Side-chain substitutions in a nanobody modelled against a helix-turn-helix protein

The target was a helix-turn-helix domain-containing protein from Rhodobacterales, possibly one domain of it: MPKLNRFEWLKAVLQSADLNSSTKAVASALSVQFANDKTGQLNPSLKTLDEFLAGMSLATIKRCLKQLVEFGWLFRSEGRGAGNHTEYDFRAPAKIIPFRPKK

The starting nanobody was: QVQLQESGGGLVQAGGSLRLSCAASGHSFGNYGMGWFRQAPGKEREFVGAISFGGRSTSYADSVKDRFTISRDNAKNTVYLEMNNLKPEDTAVYYCAASFLGDYGDIEEDEVDYWGQGTQVTVSS

The two are predicted to dock like this:
Amino acid sequence: MPKLNRFEWLKAVLQSADLNSSTKAVASALSVQFANDKTGQLNPSLKTLDEFLAGMSLATIKRCLKQLVEFGWLFRSEGRGAGNHTEYDFRAPAKIIPFRPKK
Amino acid sequence: QVQLQESGGGLVQAGGSLRLSCAASGHSFGNYGMGWFRQAPGKEREFVGAISFGGRSTSYADSVKDRFTISRDNAKNTVYLEMNNLKPEDTAVYYCAASFLGDYGDIEEDEVDYWGQGTQVTVSS
């Protein structure tokens, strides 16, 4: 199964009708600021996200991350060691359908 | 939406043991940290313990540490509270709780997304 790079992933997220604007802002931060192309890691803490996304409450960020996970755009796993950060992976939802032009 | 249902409460003598279960239904159980809170008559609801969404981290209130053990079975969508060496002061309604922020085996009450109905535990002397 082909993997999306972080910018192709973000484009697909931004085009989703299922996600609200705050959720797309959080996704943008994950793709643009926190995804590490060198290591393949994506593991910002909630505090780190809160500090970066000025003007967005921690509760809103949590709700946005939950929406991304629930709609299949992110996968979560537990980190190991002293950091204990949640690890994320970008996903394409299983229901992505081949493009069909709108009439 | 996660729906939570506790079971396993009842009457037990001091020094005894009891295992509570909390069955989750709805969307993915494995994305939530899980915890237990309790409320004795006339008291505020208090934290008992929590387990992270992957099960690798746990935390406990000092009053129950070394006597209570939290575990989870993500294949069965269930979290357990094993309570040993029960004391009369453990008498309370026990509530199962689910939180997305429970990543680190820690849950504050205002971080709980879903609550169970509660199950009564009564410890007689």
């Amino acid at each position: 199964m082909p993997k999306l790079n972080r910018f192709e992933w973000l484009k697909a997220v931004l085009q989703s009708a299922d996600l609200n604007s705050s959720t797309k802002a959080v996704a943008s931060a994950l793709s643009v600021q926190f995804a590490n192309d060198k290591t393949g890691q994506l593991n910002p803490s909630l505090k780190t996200l809160d500090e970066f996304l000025a003007g967005m409450s921690l509760a809103t960020i949590k709700r946005c991350l939950k929406q991304l996970v629930e709609f299949g755009w992110l996968f979560r796993s537990e980190g190991r060691g002293a950091g204990n950060h949640t690890e994320y992976d970008f996903r394409a939802p299983a229901k992505i359908i081949p493009f069909r032009p709108k009439k | 939406q996660v729906q939570l249902q506790e079971s396993g409460g009842g009457l037990v003598q001091a020094g005894g043991s009891l295992r509570l279960s909390c069955a989750a239904s709805g969307h993915s159980f494995g994305n939530y940290g899980m915890g237990w809170f309790r409320q004795a008559p006339g008291k505020e609801r208090e934290f008992v313990g929590a387990i992270s969404f992957g099960g690798r981290s746990t935390s406990y209130a000092d009053s129950v540490k070394d006597r209570f053990t939290i575990s989870r079975d993500n294949a069965k969508n269930t979290v357990y509270l094993e309570m040993n060496n029960l004391k009369p002061e453990d008498t309370a309604v026990y509530y199962c709780a689910a939180s997305f922020l429970g990543d680190y085996g820690d849950i504050e009450e205002d971080e709980v997304d879903y609550w169970g109905q509660g199950t009564q535990v009564t410890v007689s002397s």

The site considered here spans target helices (L46, K62, L65, K66, V69), strands (R76, S77, E78, T86, Y88) and loops (S45, G79, N84, H85). All structures and outcomes were predicted by a model, and none was measured. Numbering is sequential along each chain, without an antibody scheme. The starting nanobody, which could not be placed reliably on the target, served initially as the best design so far.

(1) The F100W variant was predicted to bind about as well as the start and was not kept. Neither aromatic ring at this CDR3 position gave a dependable complex.

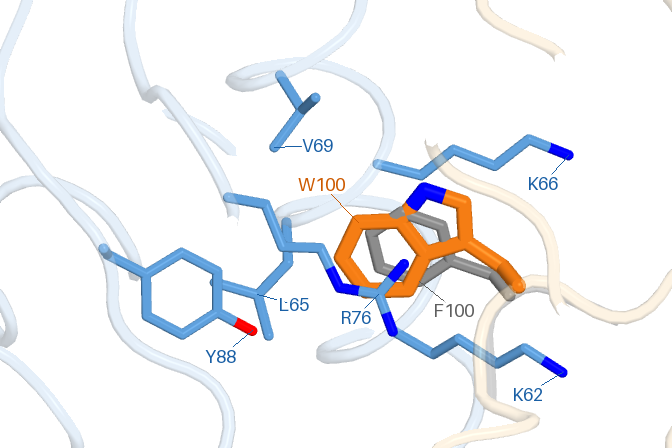
F100W near target K62, L65, K66 and R76, with the old side chain gray, the new one orange and target residues blue. The close-ups each come from a single predicted structure, whose polar contacts are dashed; the text counts only contacts that most of the models share.

(2) After Y32E+Y114F, predicted affinity was lower, and the pair was dropped. A CDR1 ring became an acid and a CDR3 ring lost its hydroxyl, but no trustworthy contacts were available to explain the loss.

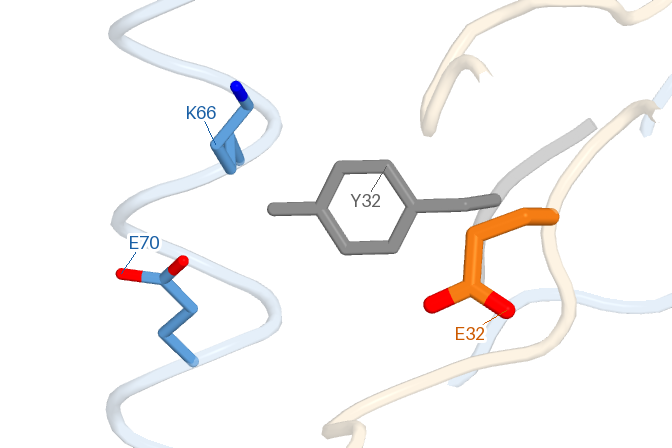
Y32E with target K66 and E70.

(3) G55D+Y104H amounted to a predicted setback and was discarded. It put a charge in place of a flexible CDR2 glycine and a smaller ring in CDR3, while the binding position stayed uncertain.

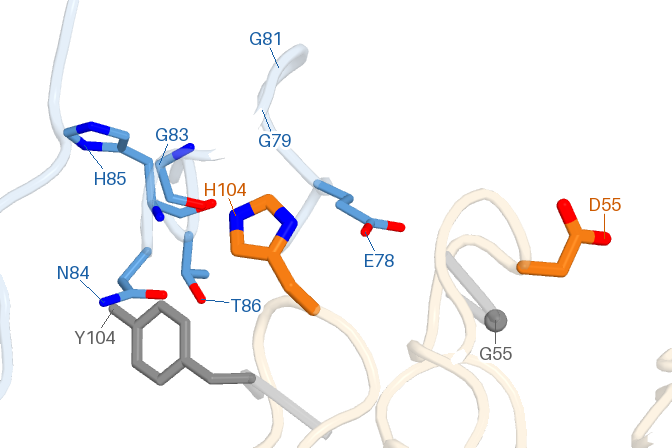
Y104H and G55D with target E78, G79, H85 and T86.

(4) Compared with the start, the candidate carrying F53Y+R56S+L101S+Y104I lost predicted affinity and was set aside. With two changes each in CDR2 and CDR3 and no settled interface, the cause could not be located.

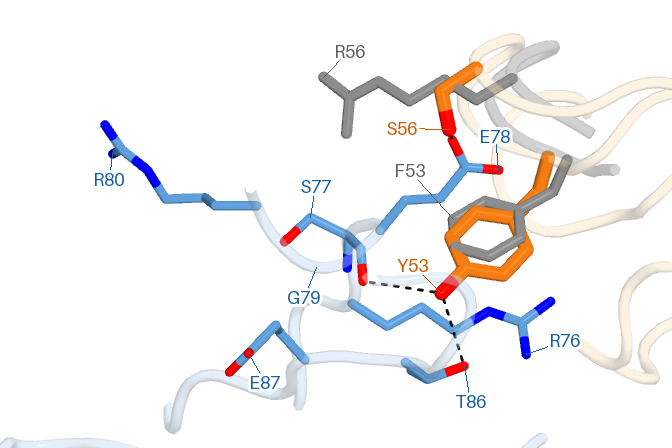
F53Y and R56S with target R76, S77, E78 and T86.

(5) With D103E, the nanobody was expected to bind about as well as before. Lengthening this CDR3 acid by one methylene left the complex undefined, and the start was retained.

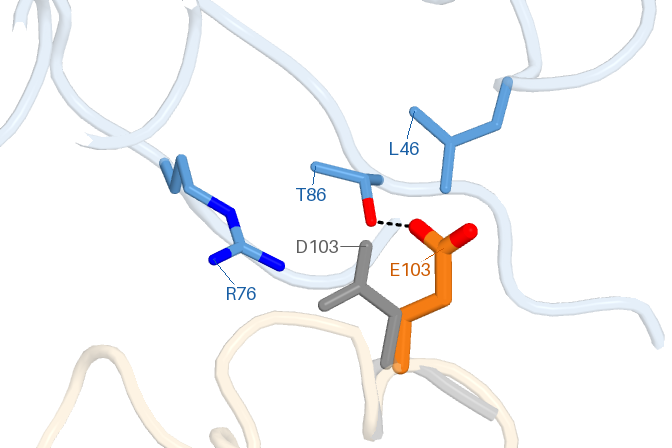
D103E with target L46, R76 and T86.

(6) The N31L+L101T variant was the weaker binder in the prediction and went no further. CDR1 became more hydrophobic and CDR3 more polar, without a reliable placement emerging.

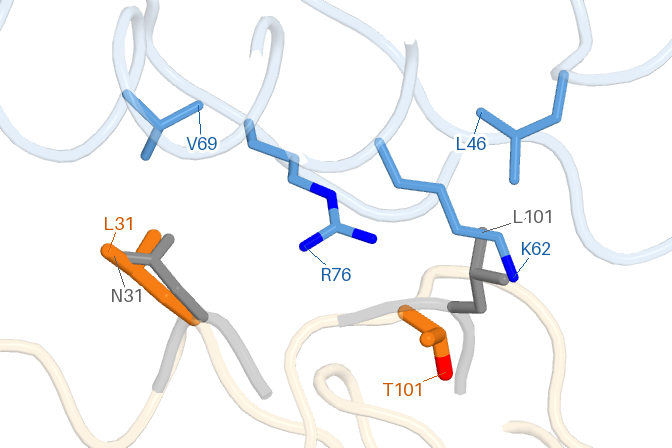
N31L and L101T with target L46, K62, V69 and R76.

(7) After L101R+Y114P, computed affinity fell, and both were rejected. CDR3 acquired a positive charge and a proline, which restricts the backbone, but the uncertain complex implicated neither in particular.

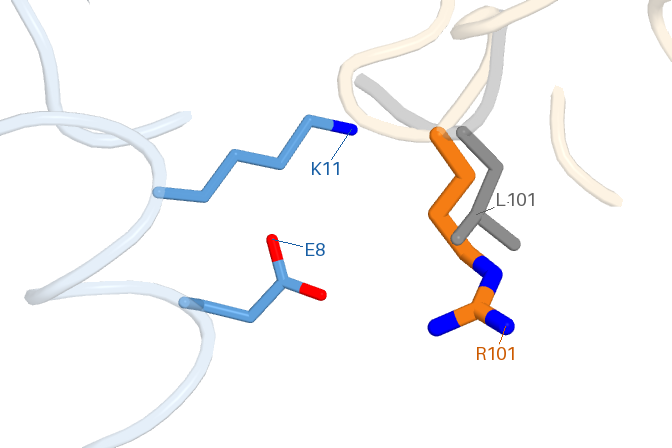
L101R with target E8 and K11, the old binder laid onto the new pose.

(8) G54Y was a setback in the model and was not retained. A bulky ring in place of glycine may have hindered the shape of CDR2, although no dependable contacts supported that inference.

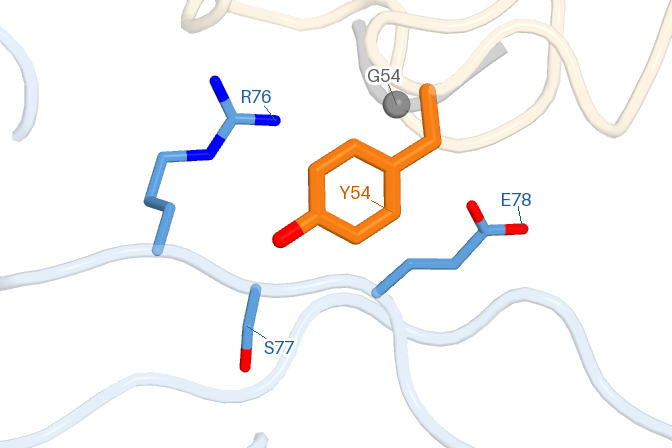
G54Y with target R76, S77 and E78.

(9) Relative to the start, F53Y+R56S showed a loss of predicted affinity and was dropped. This CDR2 half of candidate 4, which added a ring hydroxyl and removed a positive charge, was thus unfavorable by itself. Its placement remained unresolved.

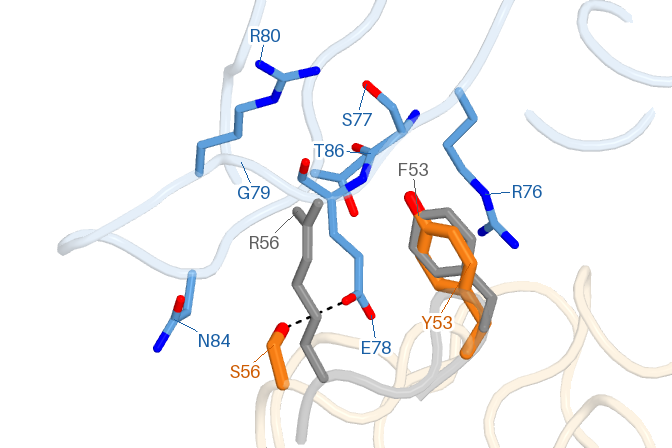
F53Y and R56S with target R76, E78, R80 and T86.

(10) With F53D+G55N, the nanobody ended up binding worse in the model, and the start remained the best design so far. CDR2 gave up an aromatic ring and a glycine for polar side chains, again without a well-defined interface.

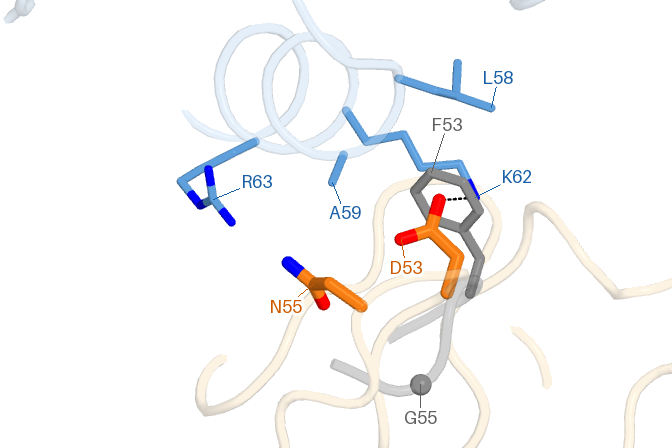
F53D and G55N with target L58, A59, K62 and R63, the old binder laid onto the new pose.

(11) The Y104S variant was predicted to be neither stronger nor weaker and was not adopted. The CDR3 ring therefore appeared dispensable in this still unplaced nanobody.

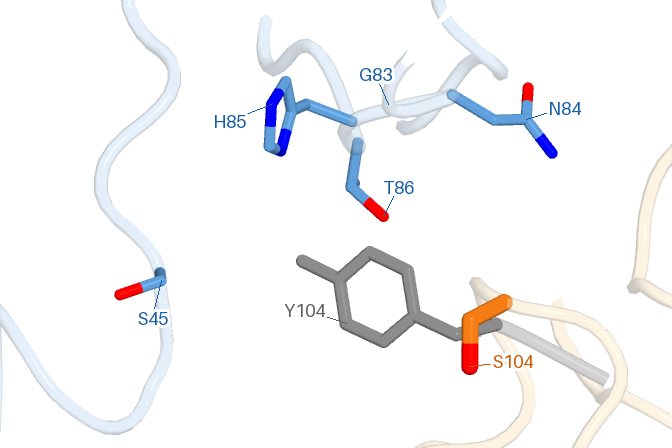
Y104S with target S45, N84, H85 and T86.

(12) After S99E+G102D+Y104T+D113E, predicted affinity was higher, and this candidate became the best design so far. The complex was now defined. In CDR3, E99 and E113 formed salt bridges with target K62 and K66, respectively, while D102 lay against target L46 and hydrogen-bonded to its backbone. Binder T104 made no persistent contact. Matching acids to the helical lysines plausibly helped orient the nanobody, but no substitution could be credited alone.

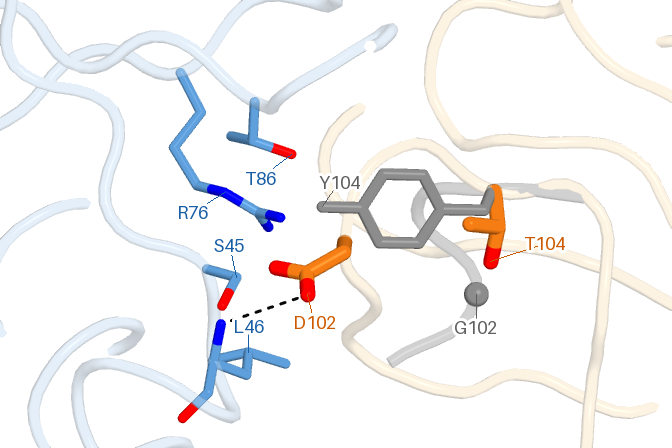
G102D and Y104T with target S45, L46, R76 and T86, the old binder laid onto the new pose.

(13) Y32R+S52D+D102P+D103E was a large predicted setback and was discarded. The complex again became uncertain. Previously, binder Y32 had rested on target K66, S52 had hydrogen-bonded to target E78, D102 had held target L46, and D103 had touched target E78 and H85 while bonding through its backbone to target T86. Arginine beside a lysine and aspartate beside a glutamate could both be repulsive, and proline lacks the carboxylate of D102. Any of these might have contributed.

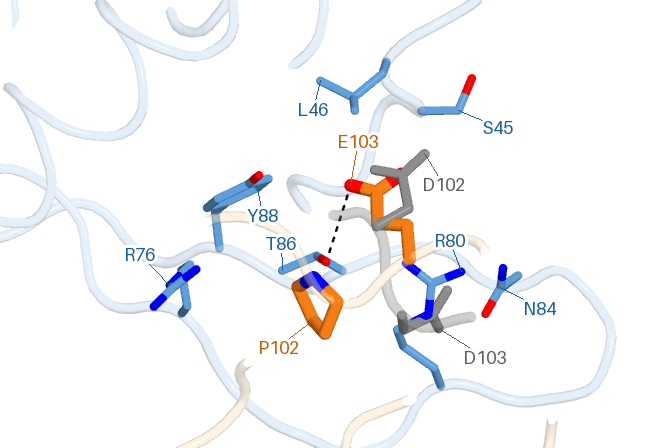
D103E and D102P with target S45, L46, R76 and T86.

(14) Compared with candidate 12, the nanobody carrying F100W+L101T showed a large gain in predicted affinity and became the best design so far. Like the phenylalanine, W100 packed against target K62, L65, K66 and R76, and it added a backbone hydrogen bond to K62. The broad indole probably suited this surface of leucine and long aliphatic stems. T101 preserved the backbone bond to target R76. Elsewhere, binder G55 gained a backbone bond to target E78, and binder D103 gained a bond to target T86 while nearing the like-charged E78. Binder H27, Y32 and F53 lost contacts with target E70, K66 and E78, respectively. F100W had been neutral in candidate 1, so the benefit apparently depended on T101, the earlier CDR3 changes, or both.

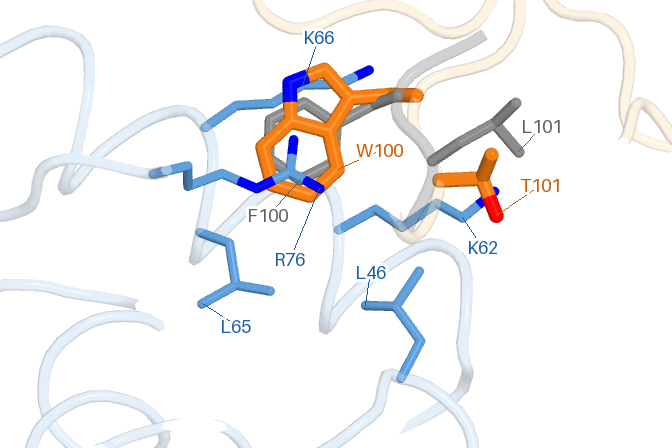
F100W and L101T with target L46, K62, L65, K66 and R76.

(15) With S52G+F53H+R56S+D103L, the nanobody was expected to bind worse, and the set was not kept. In CDR2, G52 only grazed target E78, to which the serine had bonded. H53 stayed against target R76 and S77 but lost E78 and traded packing on T86 for a hydrogen bond. S56 still bonded to target E78 but lacked the arginine's salt bridge and its packing on E78 and R80. In CDR3, L103 merely rested on target H85, giving up the aspartate's bonds to target G79 and T86. These losses seemingly outweighed both the removal of an acid near E78 and a new contact between binder W100 and target V69.

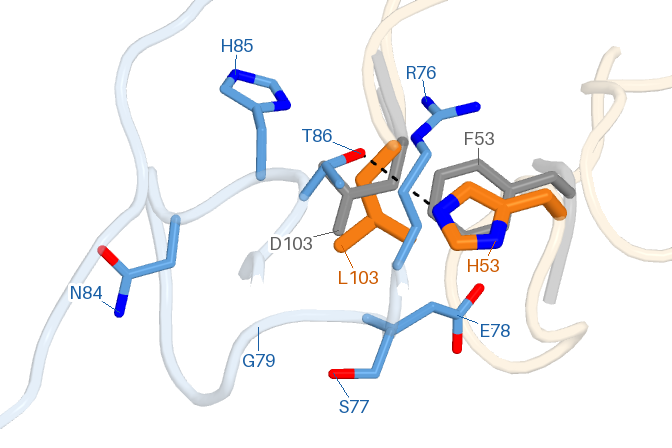
D103L and F53H with target R76, S77, E78, H85 and T86.

(16) The N31S+F53P+R56M+T101I variant was predicted to be much the weaker binder and was rejected. It no longer had a reliable placement. Binder N31 and T101 had made backbone bonds to target R76, F53 had covered target R76 to E78 and T86, and R56 had paired with target E78. Removing both the ring and the positive charge plausibly loosened CDR2, though the four effects could not be separated.

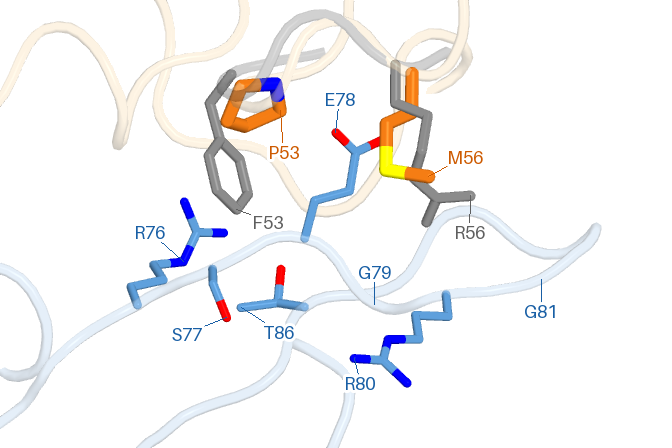
F53P and R56M with target R76, S77, E78, R80 and T86.

(17) After W100Y, computed affinity was far lower, so tryptophan was retained. Tyrosine touched the same target residues, K62, L65, K66 and R76, and kept the backbone bond to K62. However, binder D103 lost its packing on target T86 and hydrogen bonds to T86 and the G79 backbone. The smaller ring may have seated CDR3 differently, since the contacts at position 100 did not themselves explain the drop.

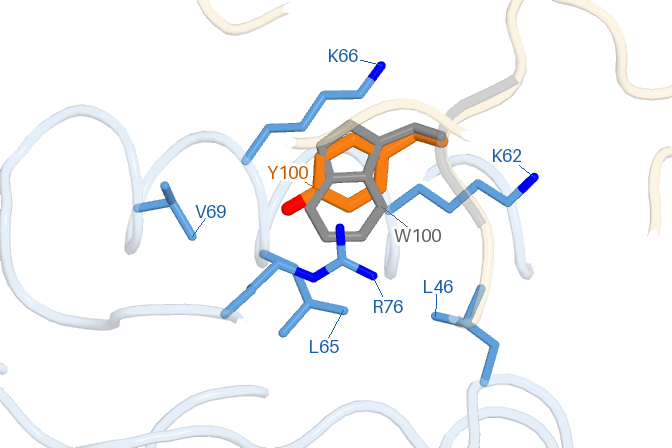
W100Y with target K62, L65, K66 and R76.

(18) G54S was a predicted improvement and was carried forward. The glycine had made a backbone hydrogen bond to target E78, whereas serine scarcely reached that residue, and binder S52, F53 and G55 also lost contacts with it. The contacts therefore did not account for the gain. A small side chain might have steadied CDR2 where the tyrosine of candidate 8, tried in a different background, was too bulky.

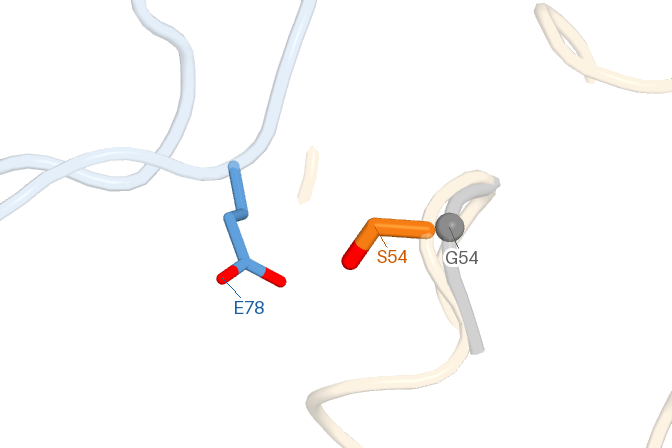
G54S with target E78.

Candidate 18 was the best design overall, combining G54S+S99E+F100W+L101T+G102D+Y104T+D113E. It was predicted to bind far better than the start, with moderate confidence in its interface.

Its sequence was: QVQLQESGGGLVQAGGSLRLSCAASGHSFGNYGMGWFRQAPGKEREFVGAISFSGRSTSYADSVKDRFTISRDNAKNTVYLEMNNLKPEDTAVYYCAAEWTDDTGDIEEDEVEYWGQGTQVTVSS

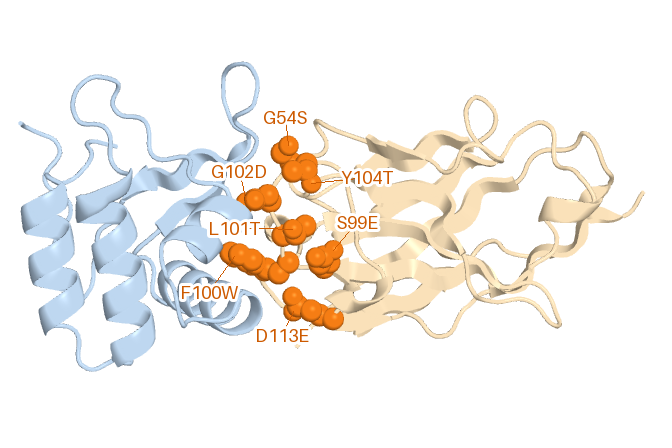
The final complex, with the target pale blue, the binder pale orange and side chains that differ from the start as orange spheres.

The predictions favored a CDR3 that met the target's helices with both charge and bulk. Glutamates at binder positions 99 and 113 paired with target K62 and K66, and tryptophan at 100 covered K62, L65, K66 and R76, with the clearest single-substitution support. Aspartate at 102 bonded to the target's L46 backbone and to T86. Binder N31, T101 and D103 supplied backbone bonds to target R76 or T86, which left their side-chain requirements less certain. In CDR2, the favored arrangement was phenylalanine at 53 against target R76, S77 and T86, a small serine at 54, and arginine at 56 lying along target E78 and bonding to the G79 and N84 backbones. The predictions disfavored tyrosine at 100 and, in the starting background, at 54. They also went against combinations that replaced F53 and R56 or the aspartates at 102 and 103, although those positions were not isolated in a defined complex.